Single mutations in a minibinder against a tail fiber assembly protein

The starting design is a helical minibinder of 94 residues, modelled against a helix and the adjoining loop region of a tail fiber assembly protein from Enterobacteriaceae. The target sequence may represent a single domain of that protein.

Target sequence: MPPGKQIGTLNGKPALIDIPQPTKKELIAIAEVKKSQLREKADGEISWRQDAVDADIATDEETSTLTQWKKYRVLLMRVDTSTAPDIEWPTPPAVQAR

Starting design: SRLERIRRYLENALEVFRKRFSEEDFRRIRRIFEEEFRKYENPFEAFEAFLRRAKKELSPEVLRPLEVMGLAVGLAGGEGLEEMQEIVREVRNE

The predicted pose of the binder on its target:
Amino acid sequence: MPPGKQIGTLNGKPALIDIPQPTKKELIAIAEVKKSQLREKADGEISWRQDAVDADIATDEETSTLTQWKKYRVLLMRVDTSTAPDIEWPTPPAVQAR
Amino acid sequence: SRLERIRRYLENALEVFRKRFSEEDFRRIRRIFEEEFRKYENPFEAFEAFLRRAKKELSPEVLRPLEVMGLAVGLAGGEGLEEMQEIVREVRNE
Repeated sequence: MPPGKQIGTLNGKPALIDIPQPTKKELIAIAEVKKSQLREKADGEISWRQDAVDADIATDEETSTLTQWKKYRVLLMRVDTSTAPDIEWPTPPAVQAR
Repeated sequence: SRLERIRRYLENALEVFRKRFSEEDFRRIRRIFEEEFRKYENPFEAFEAFLRRAKKELSPEVLRPLEVMGLAVGLAGGEGLEEMQEIVREVRNE
């Protein structure tokens, strides 16, 4: 397994710092963090679109994208992190950056 | 902001790692985390200070899980390592 990078500083400036190769248990913990962060993103994308649907003001695009994020979140919840680092992550819907 | 996103990633990672510590250790870890992240706007500096204090004030065995937590954020942040490297460059004023 290649060494990973942690957040830190080098010579007083922000840097990504190498750490020793993670164990299997540590790789599982890392995957759990990734799963949690992806879930939070999905929850945010779902939350406001669900509000629009509930208020009966959602556009067709908002409703379609909502369905895509809900399907993604279900697939994400099914991810088994115990198989780290060999994990097949679902592909998220296209991100609308603004 | 990107820096604020990194803060949230670190806070989320700390909660994910909660189960890896005793209640007593986690209480101390969270206290140090909150104090250092209140002091520093830059989450890279805050996390470094957090680890330095944890090394001084807590049992040696808690330090490695906290370092792995920082790795998890670095690997999971944004679209991966490339985004984190760009944020590092931006904060270093390149």

Binder helix 1 runs along the target helix, with A13, V16 and F17 gathered around target V33, and K19 and R20 forming salt bridges to target E32. On binder helix 4, V68, L71 and A72 meet target I30, while R64 reaches target P20 and E26. Binder helices 3 and 5 lie against the target's N-terminal stretch, between I7 and L16.

All structures and effects on binding described here are computed, and none has been tested experimentally. Each step makes one mutation in the template, meaning the best design so far, and is compared with it.

Step 1 introduces R64W on helix 4, and the design ranks far worse. The arginine hydrogen bonds to the backbone of target P20 and forms a salt bridge with target E26, linking loop and helix. With tryptophan, the binder cannot be placed reliably. A bulky, uncharged ring is probably unable to serve both polar partners.

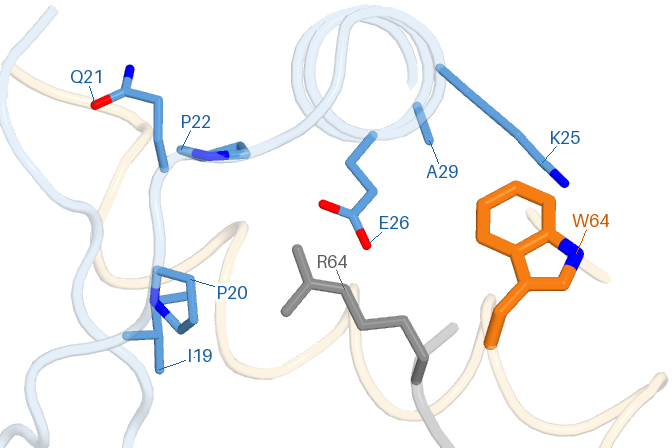
R64W near target P20, Q21 and E26, with the old side chain in gray, the new one in orange and target residues in blue. The close-ups each come from a single predicted structure, whose polar contacts are dashed; only those that persist from model to model count as bonds in the text.

In step 2, L71R on helix 4 lowers computed binding. The leucine lies among target G4, K5, I19, P22 and I30. Arginine keeps these neighbours, reaches target Q6 and adds a hydrogen bond to the target P20 backbone. The cost of placing a charge in largely nonpolar surroundings may outweigh the added contacts.

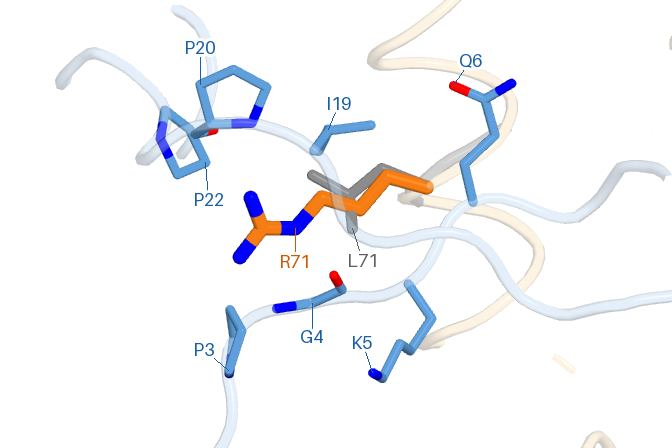
L71R among target G4, K5, Q6, I19, P20 and P22.

Step 3, G70L on the same helix, brings a large predicted loss. The glycine only grazes target K5, Q6 and I7, and the leucine variant has no dependable bound arrangement. The absence of a side chain may be what lets the helix approach the target here.

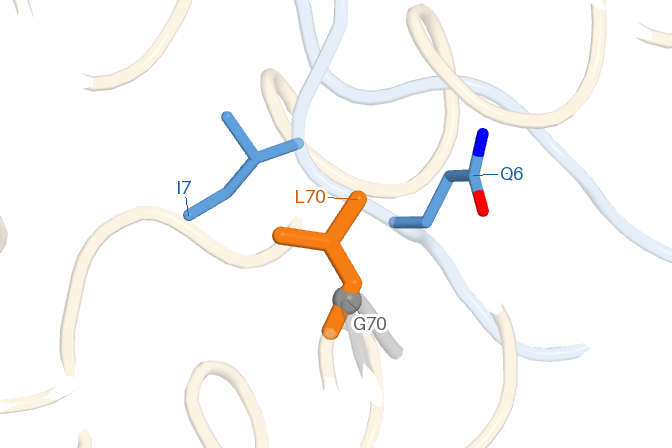
G70L laid onto the template's pose, beside target Q6 and I7.

With V88I on helix 5 in step 4, the ranking is essentially unchanged. Both side chains rest on target P14, A15 and L16, so the extra carbon finds no new partner. Elsewhere, binder V73 loses contact with target I7. The starting design remains the template.

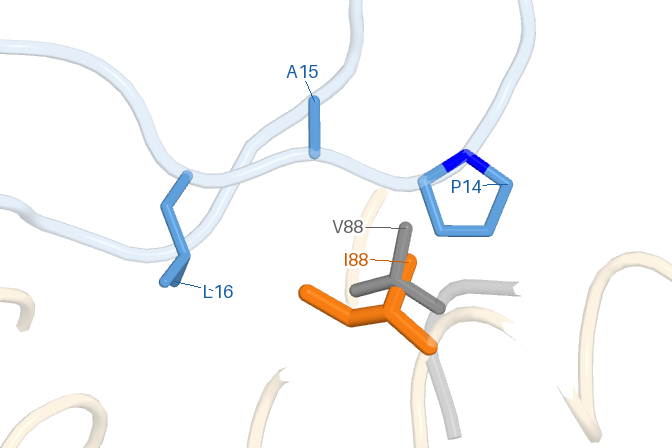
V88I beside target P14, A15 and L16.

Step 5 makes E48A on helix 3, and the modelled interface improves greatly. The glutamate touches and hydrogen bonds to target T9, whereas alanine has no persistent partner, and the binder shifts its position. Binder L10 and F44 leave target I7, binder N12 moves its hydrogen bond from target S36 to E40, and binder A76 gains contact with target V33. One reading is that the glutamate tethers the binder in a less favorable placement, and its removal allows a better fit along the target helix. The E48A design becomes the template.

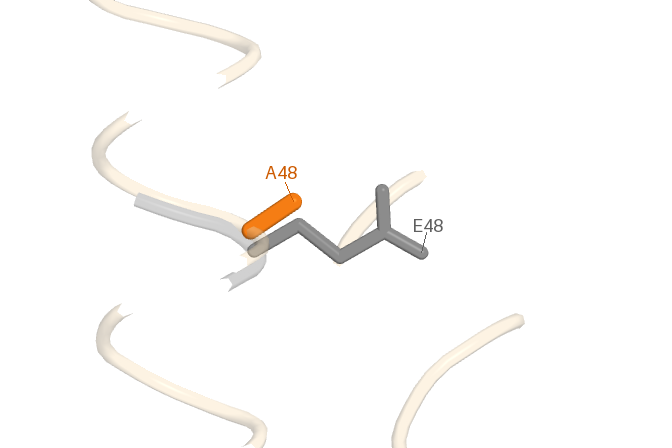
E48A with the old binder laid onto the new pose, and no target residue near enough to draw.

In step 6, A72L on helix 4 makes the modelled interaction much weaker. The alanine's methyl group sits against target I30 and V33, in the middle of the nonpolar patch. No reliable complex emerges with leucine, which suggests that the helices meet too closely to admit it.

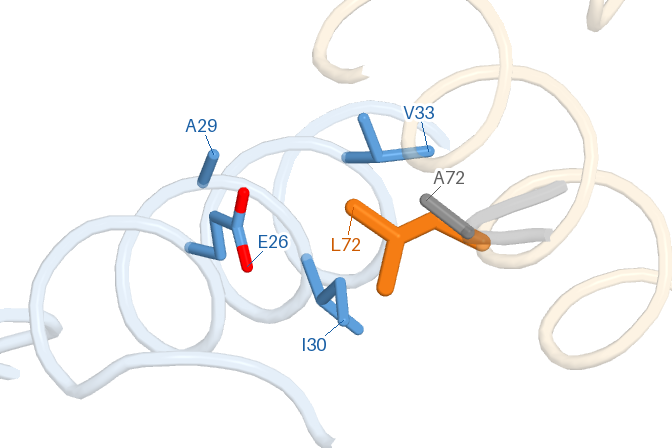
A72L laid onto the template's pose, near target E26, A29, I30 and V33.

Step 7 places Y9P in helix 1 and leaves computed binding about level. Proline touches target Q37 as tyrosine does, although binder A76 slips away from target V33. The aromatic ring appears dispensable, and proline is tolerated despite its tendency to disturb helices. The mutation is not carried forward.

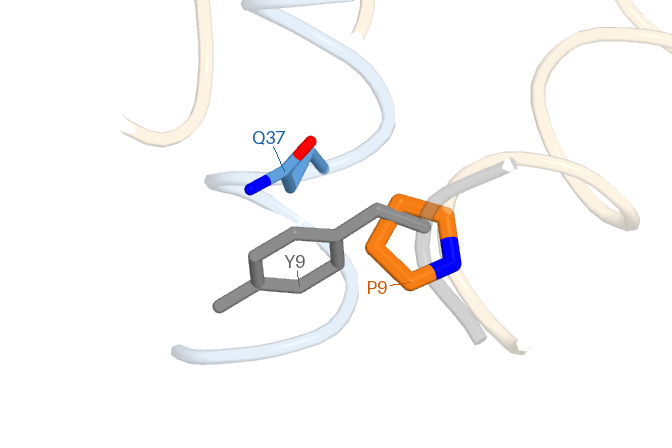
Y9P next to target Q37.

The modelled interface deteriorates sharply with V68Y in step 8. On helix 4, the valine contacts target E26 and I30. Tyrosine keeps E26 but gives up I30, extending to target I19 and P22 and hydrogen bonding to the P20 backbone. Binder R64 loses its own bond to that backbone, so the tyrosine seems to displace a useful interaction while abandoning a close nonpolar fit.

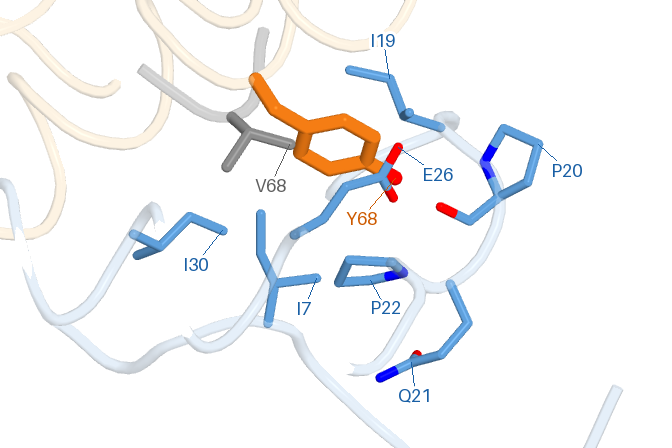
V68Y among target I19, P20, P22, E26 and I30.

Step 9, R89L on helix 5, gives no clear predicted gain or loss. Arginine and leucine both lie against target I19, a contact that apparently needs only a stretch of hydrocarbon. The template keeps R89.

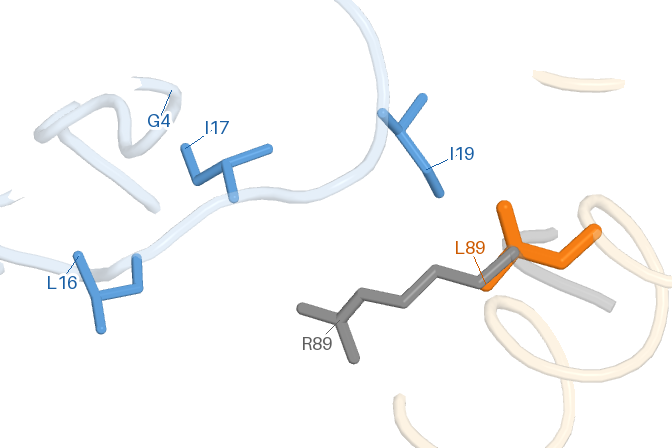
R89L near target G4, L16, I17 and I19.

In step 10, computed binding goes down with R64K. In the current template, the arginine hydrogen bonds to the backbone of target P20 and Q21, besides lying against target E26 and pairing with its charge. Lysine retains only the salt bridge. Positive charge thus seems to supply part of what is needed, with the broad guanidinium group of arginine required to engage the loop as well.

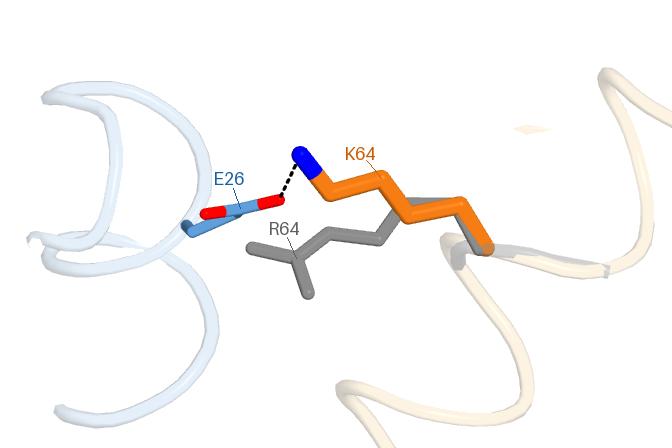
R64K beside target E26, with the old binder laid onto the new pose.

Step 11 makes R20K on helix 1, and the design ranks about the same. Lysine preserves both the contact with target A29 and the salt bridge to target E32, which probably explains the tolerance. Elsewhere, binder N12 gains a hydrogen bond to target S36 and contact with E40, while binder R8 loses its salt bridge to E40. The template is unchanged.

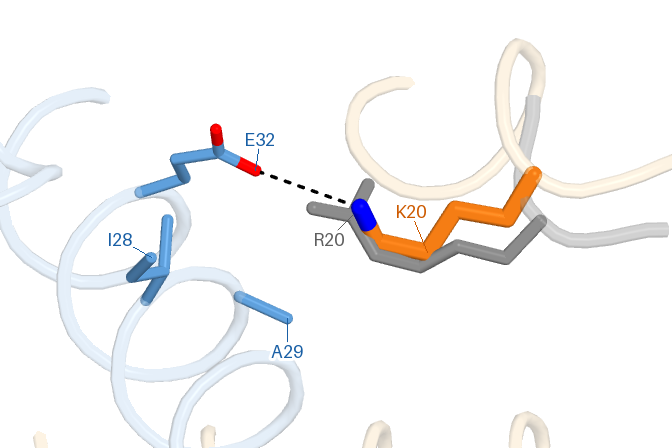
R20K beside target I28, A29 and E32.

A76K on helix 4, in step 12, produces a large predicted loss. The alanine nestles against target V33 and K34, and the lysine variant cannot be positioned with confidence. A long side chain may crowd this spot, and its positive charge would also lie near that of target K34.

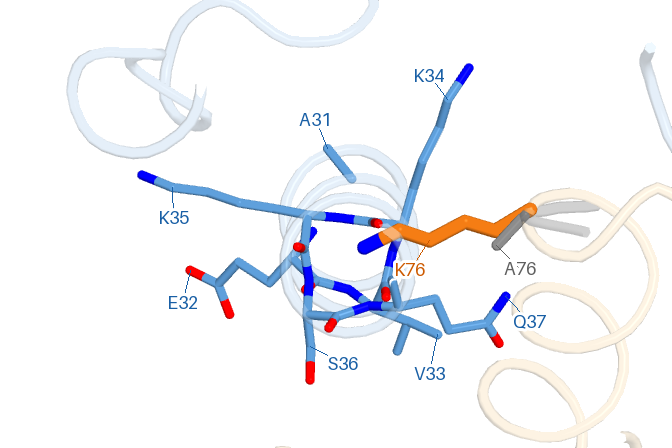
A76K laid onto the template's pose, near target V33, K34 and Q37.

Step 13 introduces A72V, and computed binding falls steeply. The alanine's fit against target I30 and V33 gives way to an uncertain placement of the whole binder. Valine is only modestly larger, but it branches close to the backbone and is less suited to a helix. Together with A72L, this points to very little spare room.

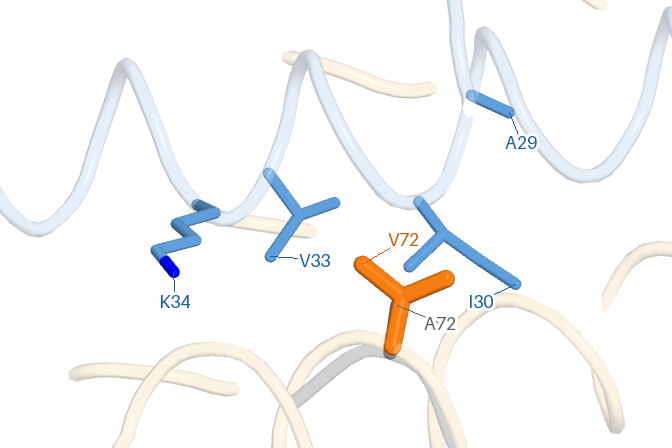
A72V laid onto the template's pose, near target A29, I30, V33 and K34.

With R92Y on helix 5 in step 14, the modelled interaction holds steady. The arginine rests on target P20, which tyrosine merely brushes. This contact appears to contribute little, and the mutation is not adopted.

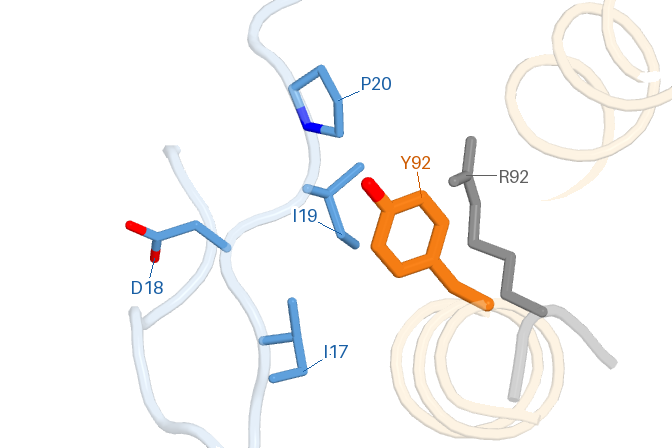
R92Y near target I17, D18, I19 and P20.

Step 15, R64N, ranks far worse than the template. Asparagine keeps neither the bonds to the target P20 and Q21 backbone nor the salt bridge to target E26. The binder also moves, separating its V16 from target V33 and its V68 from target I30. A short, neutral side chain presumably cannot span the gap, consistent with the smaller predicted loss for lysine, which retains length and charge.

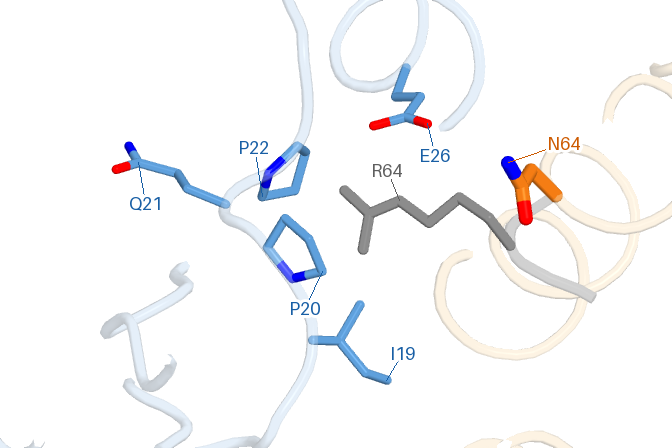
R64N near target I19, P20, Q21, P22 and E26.

In step 16, A76G has little effect on computed binding. Alanine's contacts with target V33 and K34 give way to a faint touch on K34 and Q37. Meanwhile binder Y9 meets target E40, the backbone of binder V73 hydrogen bonds to target Q37, and binder L75 reaches target A15. These gains may offset the missing methyl group. Given the lysine result, smallness seems to matter most here, and the template keeps its alanine.

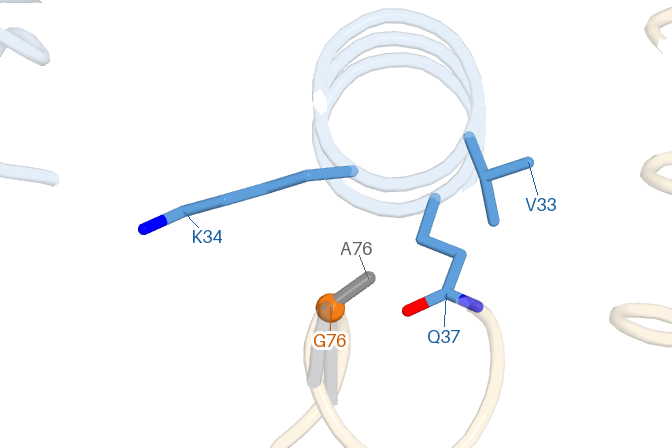
A76G beside target V33, K34 and Q37.

Step 17 makes P65A on helix 4, and the modelled interaction gets stronger. Neither proline nor alanine holds a lasting contact with the target, so the effect is probably indirect. Target D18 gains a contact with binder L71, a hydrogen bond from binder Q85 and a salt bridge with binder R89, while binder A76 leaves target V33. Alanine restores a backbone amide hydrogen and may let helix 4 settle differently, bringing it and helix 5 against the target loop. E48A/P65A becomes the template.

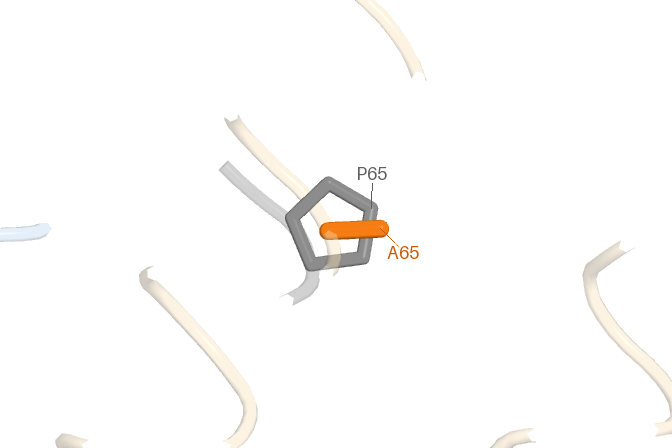
P65A, with no target residue near enough to draw.

In step 18, A72Y makes the modelled interface deteriorate severely. Where alanine fits against target I30 and V33, tyrosine yields no trustworthy binding arrangement. As with leucine and valine, excess bulk is the likely cause.

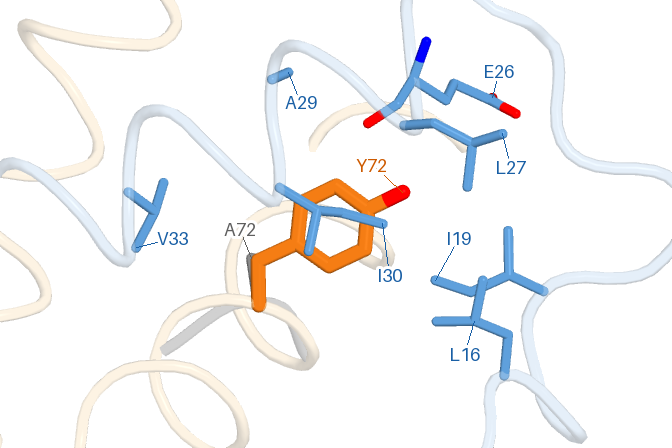
A72Y laid onto the template's pose, near target I19, E26, I30 and V33.

The best design overall is E48A/P65A, which ranks far better than the starting design and has a confidently predicted interface.

Final design: SRLERIRRYLENALEVFRKRFSEEDFRRIRRIFEEEFRKYENPFEAFAAFLRRAKKELSPEVLRALEVMGLAVGLAGGEGLEEMQEIVREVRNE

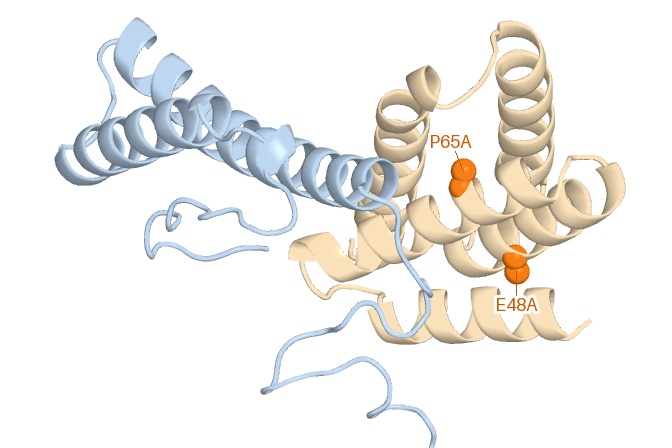
The final complex, with the target in pale blue, the binder in pale orange and the E48A/P65A side chains as orange spheres.

The predictions favor a binder that covers the nonpolar face of the target helix, formed by A29, I30 and V33, with closely fitted side chains. Binder A13, V16 and F17 supply these from helix 1, and V68 and A72 from helix 4, with V68 and L71 also covering target I19. Among the residues tried, alanine is preferred at binder position 72, valine at 68, leucine at 71 and glycine at 70, while 76 accepts alanine or glycine. Added bulk or charge along this part of helix 4 is best avoided, even when it offers a new hydrogen bond.

Around that core, the models favor polar partners for the target's acidic residues and exposed loop backbone. Arginine at binder position 64 has the clearest support, since it engages target E26 and the P20 backbone together. In the final model, binder R8 and N12 also meet target E40, binder K19 pairs with target E32, and binder Q85, R89 and R92 gather at target D18. Binder positions 9, 20, 88, 89 and 92 tolerate the substitutions tried on earlier templates. Alanine is favored at binder positions 48 and 65, where it has no steady contact with the target and seems to help by changing how the rest of the binder sits.